# A two-helix minibinder for a putative oxidoreductase

Our target was a putative oxidoreductase from Actinomycetes, or possibly one domain of it.

Target sequence: MMTVYDSALTMEETTLRDAMSRFATGVSVVTVGGEHTHGMTANAFTCVSLDPPLVLCCVARKATMHAAIEGARRFAVSVMGGDQERTARYFADKRRPRGRAQFDVVDWQPGPHTGAPLLSGALAWLECEVAQWHEGGDHTIFLGRVLGCRRGPDSPALLFYGSDFHQIR

The site was mostly a surface of strands, bordered by loops and a helix. Against it lay a 64-residue minibinder with two helices.

Starting binder: NDELYLSFEELAGIAMQMLLSAAGFDGTELTPELLREMRRTAFKVADVVDRPQREARRERRRAQ

In silico complex, binder last:
Amino acid sequence: MMTVYDSALTMEETTLRDAMSRFATGVSVVTVGGEHTHGMTANAFTCVSLDPPLVLCCVARKATMHAAIEGARRFAVSVMGGDQERTARYFADKRRPRGRAQFDVVDWQPGPHTGAPLLSGALAWLECEVAQWHEGGDHTIFLGRVLGCRRGPDSPALLFYGSDFHQIR
Amino acid sequence: NDELYLSFEELAGIAMQMLLSAAGFDGTELTPELLREMRRTAFKVADVVDRPQREARRERRRAQ
């Protein structure tokens, strides 16, 4: 029988949320083009394999982006620089416009592999096709095969830390 | 070369980390049931990524 202090799952769950808020992440905007055009700010993006070239991103099952990625089977990722905090906040705002009008307030170009919006000024861009996805509770992991990537301007990164956005410098 | 490949355990940890980071970003409540589901999903992703990495590594060794 576990003691009250040995209920590690319960104790770690409570402190785990707080601890995770102290682990800084980069910030990206995931985009889909075409019929399902949509953009969404995400901090849960990472590379998981160089060969084959695979990335993953986590998207809430109730988010509009979830259905957009499922429908398009392709997505792009713009890695946000520190000077793009306003853009990152915009694509995290649930009140933003729907569809293509969403992108009227930002500079972007369609990606050559996906047609998805690539946000101008980003530190890097990746274009992906969905390889697989796996629903896990409230979020789905989308595994993406990288179709192409480009490096943008050298600028400090935008970070997500302490449940808020931070600029380096 | 082999140092560039993540192990199954590392992949599962990364996938779990990303699920937790996403939950923190959108304020999702962490319950014991959700954490178990996340762990199961992280292992599925780890397996899906790990298998092709092992195959690519074996192919490189054969080509030497």

The binder's first helix crossed the target's A44, T46, L56 and I141, and the loop after it passed the target's D138 and H139. The second helix ran from the target's G137, past H134 and V48, to D51.

Every structure and binding change you will hear about was predicted by computer, and none was measured in a lab. Each design was built on the best one so far, the incumbent, and compared with it. All edits refer to the binder.

## The end of the first helix and the connecting loop

We began with A23S, which was predicted to bind the target equally well. At the end of the first helix, alanine had only grazed the target's R17 and H139. Serine did the same and also brushed D138. Nearby, binder T28 gained a hydrogen bond to target D138, while binder E29 came close to the like-charged target E13. Those effects may have offset each other, and the incumbent stayed.

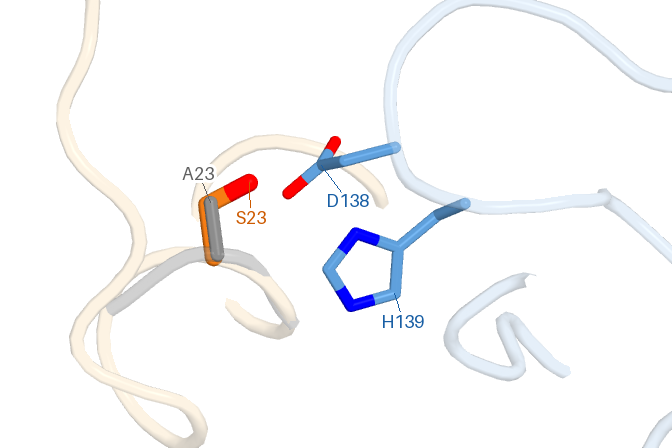
A23S beside target D138 and H139, with the old side chain in gray, the new one in orange and target residues in blue. In every panel, a dashed line is a polar contact in that particular model; the discussion ignores those that don't recur across predictions.

The pair S21N and A23E likely made a far looser binder than the incumbent. Binder S21 had formed a backbone hydrogen bond with target N43, and the variant could not be placed reliably. Both edits enlarged small residues near the target, so crowding was plausible, as was repulsion between the glutamate and target D138.

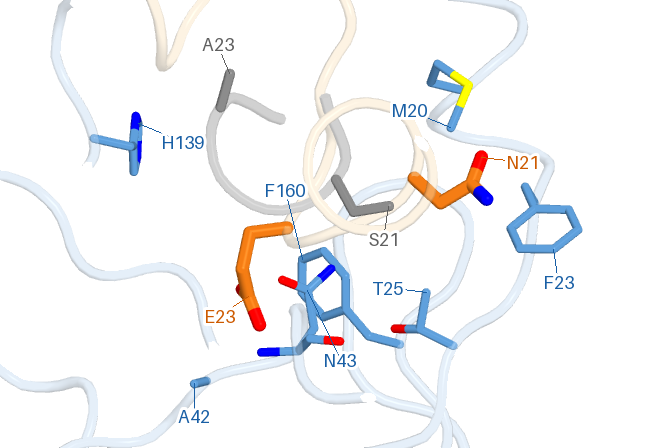
S21N and A23E laid onto the earlier pose, near target M20, F23, N43 and H139.

With L30K and R60K, the target was expected to be held more weakly. Binder L30, in the loop, had lightly touched target E13 and R17, while R60, late in the second helix, had formed a salt bridge with target D51. No dependable pose emerged. Lysine kept the charge at 60, but it lacks arginine's broad hydrogen-bonding head; equally, the loop may have missed its leucine.

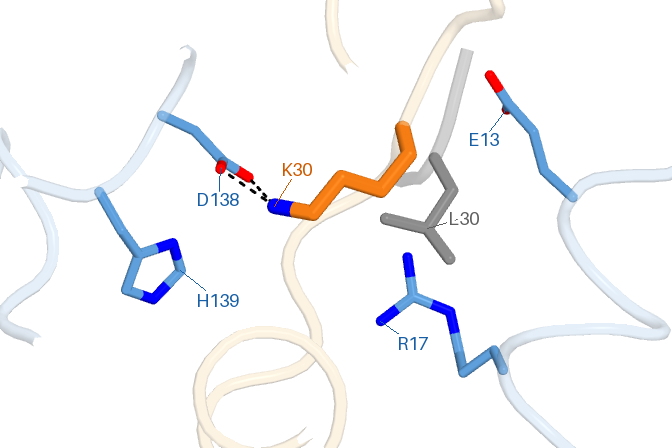
L30K near target E13, R17, D138 and H139.

Next came F25Y, and predicted binding stayed put. The binder's phenylalanine had nestled against target T41, N43, F160 and F165. Tyrosine kept N43 and F160 but let go of the others, while small contacts appeared elsewhere, including binder L4 against target L50. The site apparently tolerated a hydroxyl on the ring, and the incumbent was retained.

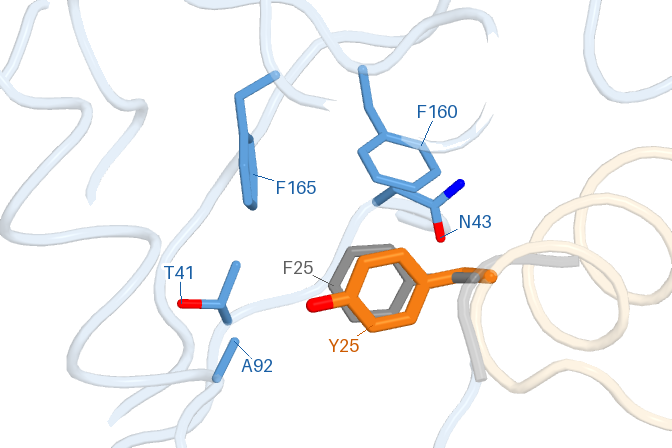
F25Y among target T41, N43, F160 and F165.

## Along the length of the interface

For L6I, F25L, E37V and Q53R together, modelled affinity was far lower than the incumbent's. Binder L6 had rested on target V48, E37 had hydrogen-bonded to the backbone of target G137, and Q53 had leaned on target S49. Losing the aromatic ring at 25 was one possible cause, but without a trustworthy pose, none of the edits could be singled out.

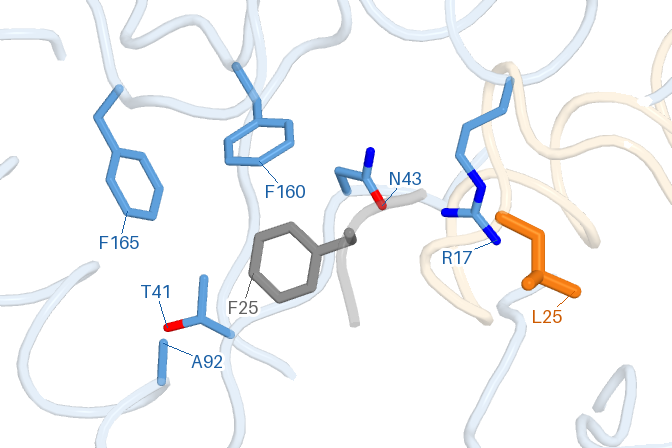
F25L laid onto the earlier pose, among target T41, N43, F160 and F165.

If L11I, L20K, G27Y and P52V were made, the model said, binding would be far worse. Binder L11, L20 and P52 had made nonpolar contacts with target V48, L16 and P52, respectively. The variant found no convincing placement. Putting a charge against the target's leucine may have been costly, and so may replacing a flexible loop glycine, next to target R17, with a bulky ring.

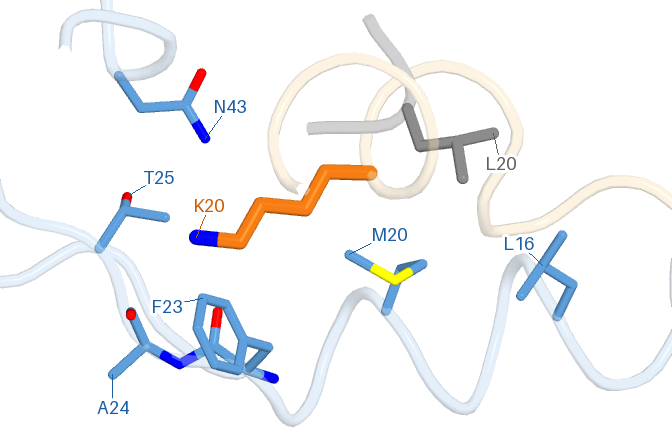
L20K laid onto the earlier pose, near target L16, M20 and F23.

T31A, on its own, likely made a far looser binder. Binder T31 had hardly touched target E13, so its contacts did not explain why the predicted pose became unreliable. It did sit immediately before the second helix, where a threonine's hydroxyl often caps exposed backbone amides. My inference is that it helped hold the binder's own shape.

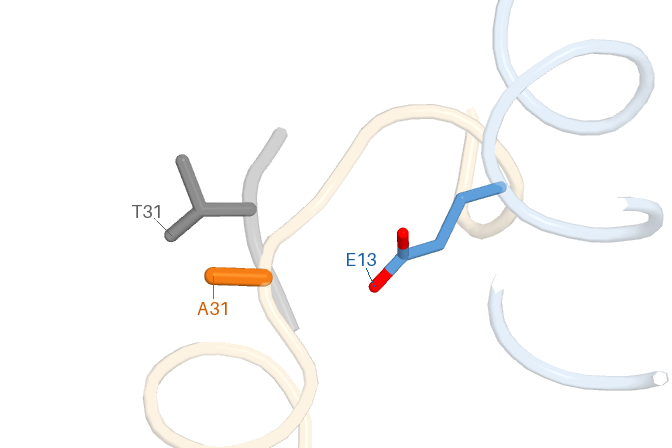
T31A laid onto the earlier pose, beside target E13.

With L6M, D26Q, P32K and M38A, the predicted hold on the target was far weaker. Binder L6 had met target V48, and D26 had hydrogen-bonded to target H139. Binder P32 and M38 had only skimmed target E13 and G136, but may have supported the fold. The complex was too uncertain to separate lost contacts from lost structure.

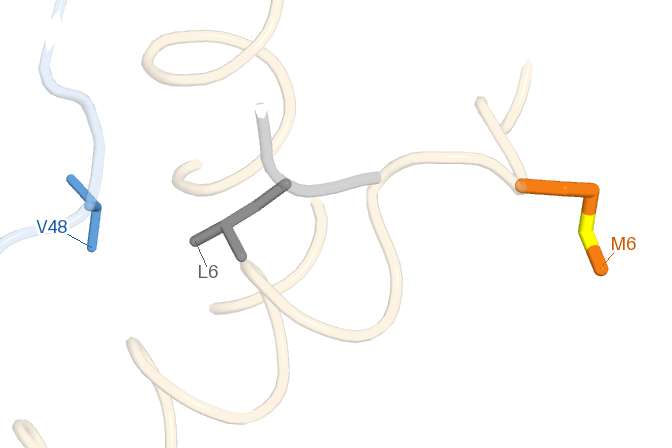
L6M laid onto the earlier pose, beside target V48.

Then we had A15E, T31R, E37Y and Q53F, and computed binding went down sharply, leaving no credible pose. Binder A15 had faced target L56 and I141, an oily setting that would poorly suit a carboxylate. The design also removed the possible helix cap at 31, and put rings where the binder had met target G137 and S49. Any of these could have contributed.

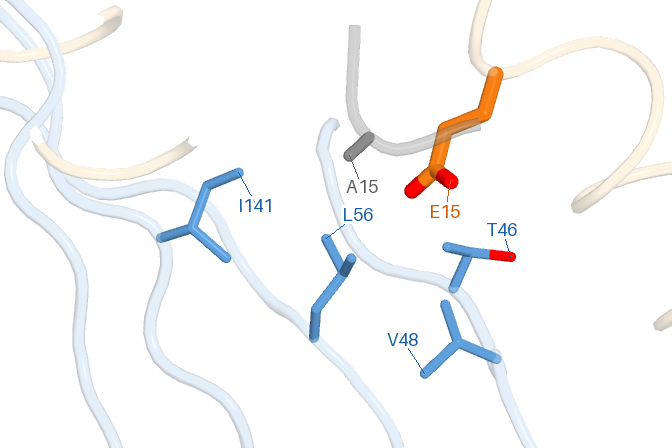
A15E laid onto the earlier pose, facing target T46, V48, L56 and I141.

The variant with A15R, S21K, F25S and E29L seemingly had far lower affinity in the model, and its position was unresolved. It pointed another charge toward target L56 and I141, placed a long lysine beside target N43, and removed the ring that had met target F160. Binder E29 had only brushed target R17. The first three edits all looked like poor chemical matches, though none was tested alone.

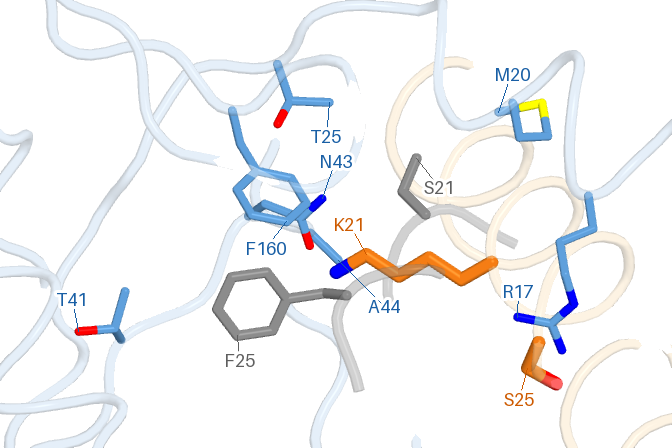
F25S and S21K laid onto the earlier pose, near target T41, N43, A44 and F160.

## The second helix and the central strands

If E37K and P52A were made, the binder was predicted to bind better. Lysine still lay against target G137, although glutamate's hydrogen bond to its backbone was gone. Alanine kept the contact with target P52, and neighbouring binder Q53 gained a hydrogen bond to target S49. Removing a proline may have regularized the helix, and lysine may have suited the acidic surroundings of target E135 and D138. Both edits were carried into the new incumbent.

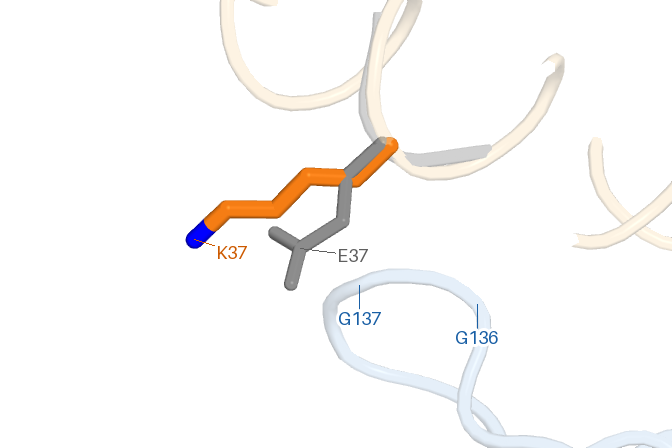
E37K beside target G136 and G137.

A15M with R60Q likely gave a looser binder than this incumbent. Methionine made fuller contact than alanine had, reaching target V48 and L56. Glutamine, however, gave up the salt bridge and only grazed target D51. The lost charge pair was a reasonable suspect, although methionine might also have crowded the interface.

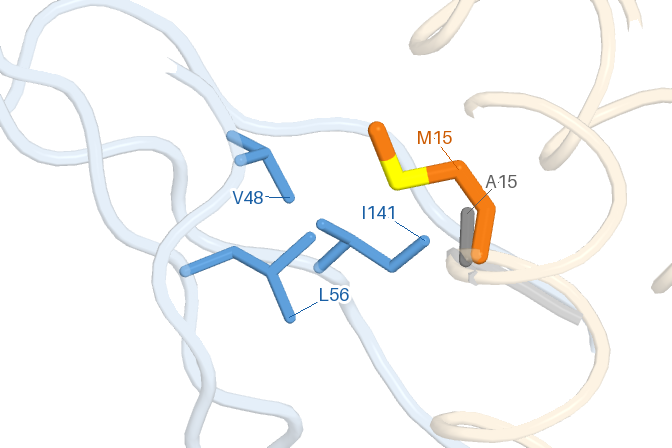
A15M facing target V48, L56 and I141.

Should M18Q be adopted, the model indicated, the target would be held more tightly. In the first helix, methionine had lain against target A44, F45, T46 and L56. Glutamine stayed against A44, T46 and L56, and formed a hydrogen bond to the backbone of F45. Even a largely nonpolar strand surface can offer backbone groups that need a partner, and a similarly long side chain with a polar tip apparently supplied one. This edit joined the incumbent.

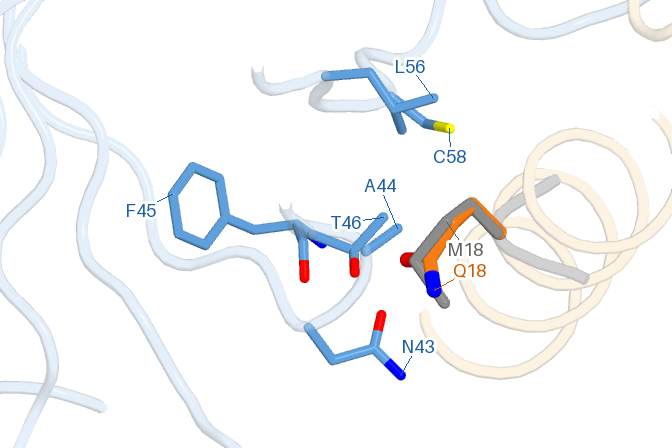
M18Q among target A44, F45, T46 and L56.

## The rim and the first helix

For G13D, T28S, D47S and R51A, predicted binding went up. In the binder's loop, threonine had simply rested against target D138 in the incumbent, whereas serine hydrogen-bonded to it. Binder positions 13, 47 and 51 had no lasting target contact before or after, but could have affected helix stability or overall charge. The hydrogen bond therefore could not take sole credit, and all four edits went forward.

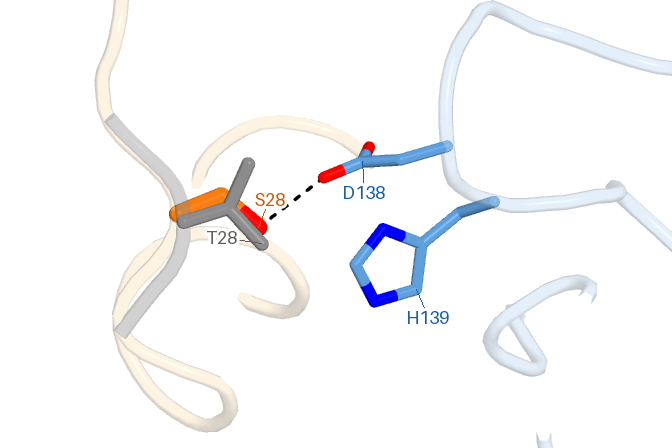
T28S beside target D138 and H139.

With L6Y, I14Q, Q17L and L30E, computed affinity was far lower than the incumbent's, and no reliable pose remained. Binder L6 and I14 had lightly touched target V48, Q17 had lain against target F23, and L30 had come to rest on target L16. Making positions 14 and 30 polar may have weakened nonpolar packing, either at the interface or within the binder.

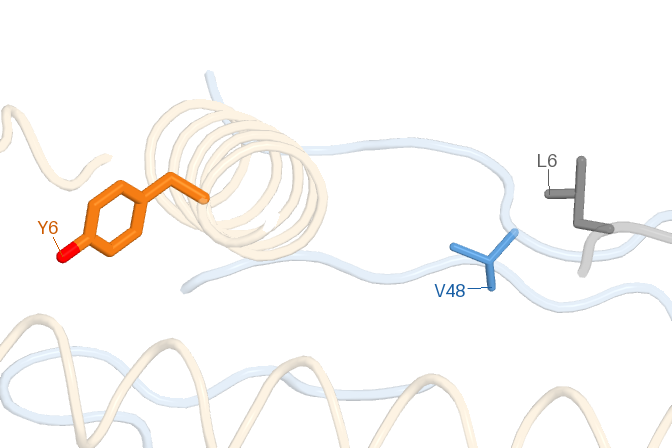
L6Y laid onto the earlier pose, beside target V48.

If Q18F and K37Y were made, binding was expected to be worse. Phenylalanine covered target A44, F45 and T46, but lost both the backbone hydrogen bond and the contact with L56. Tyrosine spread across target G136 and G137, and binder L35 reached target L16. The result fitted a preference for a polar tip at 18, though the tyrosine could have shared responsibility.

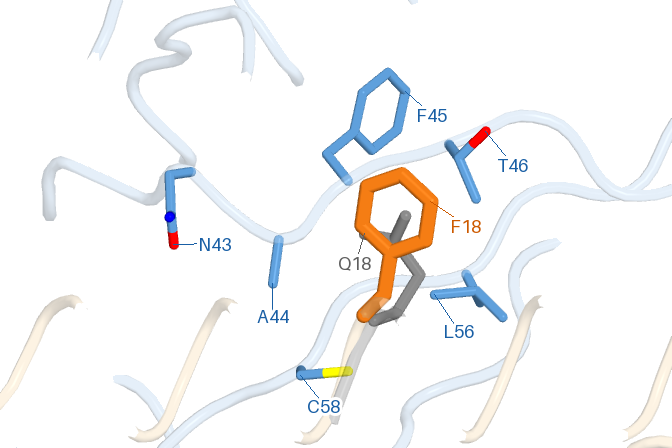
Q18F among target A44, F45, T46 and L56.

L11D likely made a far looser binder. Early in the first helix, leucine had sat against target V48, and with aspartate the complex could no longer be modelled with confidence. A short, charged side chain would lose that hydrophobic contact and be costly to bury, which probably explained the result.

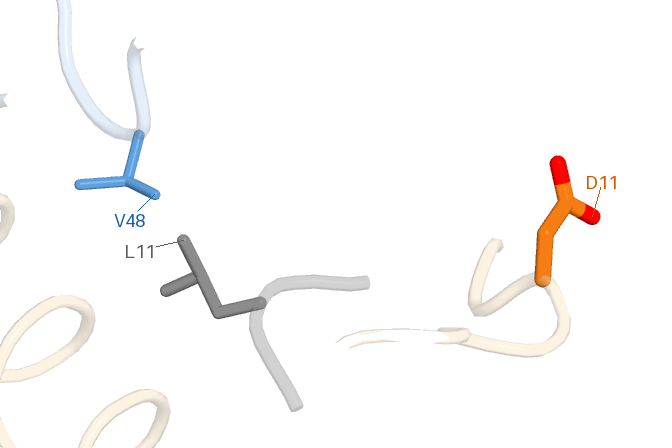
L11D laid onto the earlier pose, beside target V48.

With K37S, the target was predicted to be held about equally tightly. Lysine had lain against target G137, whereas serine hydrogen-bonded to its backbone, as the original glutamate had. A positive charge was evidently not essential here, perhaps because the hydrogen bond made up for it. The incumbent kept its lysine.

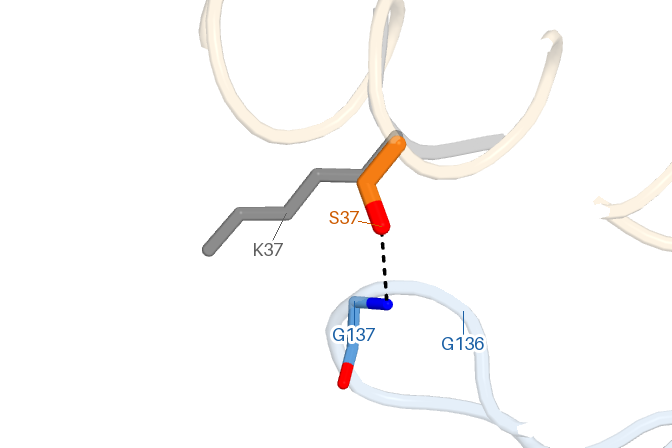
K37S beside target G136 and G137.

## The whole interface

The best design overall carried G13D, M18Q, T28S, E37K, D47S, R51A and P52A. It was predicted to bind far better than the starting binder, with a confidently modelled interface.

Final binder: NDELYLSFEELADIAMQQLLSAAGFDGSELTPELLRKMRRTAFKVASVVDAAQREARRERRRAQ

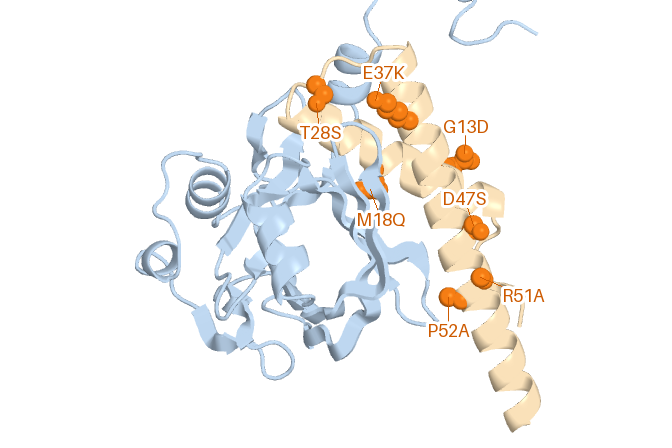
The final complex, with the target in pale blue, the binder in pale orange and the side chains that differ from the start as orange spheres.

So what did this target want? The predictions favored a nonpolar centre, with binder L11 against target V48 and glutamine at 18 to bond with the backbone of target F45. Single edits supported both choices. Binder L19, V45 and V49 completed that centre, against target residues including I141 and L143, but were never varied. At binder position 25, either phenylalanine or tyrosine served against target N43 and F160.

Around the centre, the favored design used polar partners: binder D26 with target H139, S28 with D138, Q53 with S49, and R60 with D51. The evidence for these was less direct, since those positions changed only alongside others. The same caution applied to alanine at binder position 52, while position 37 accepted lysine or serine.

The predictions argued most clearly against aspartate at binder position 11 and against trading T31, the likely helix cap, for alanine. More tentatively, they discouraged charges at 15 and 20, larger residues at 21, and giving up the ring at 25 or the arginine at 60.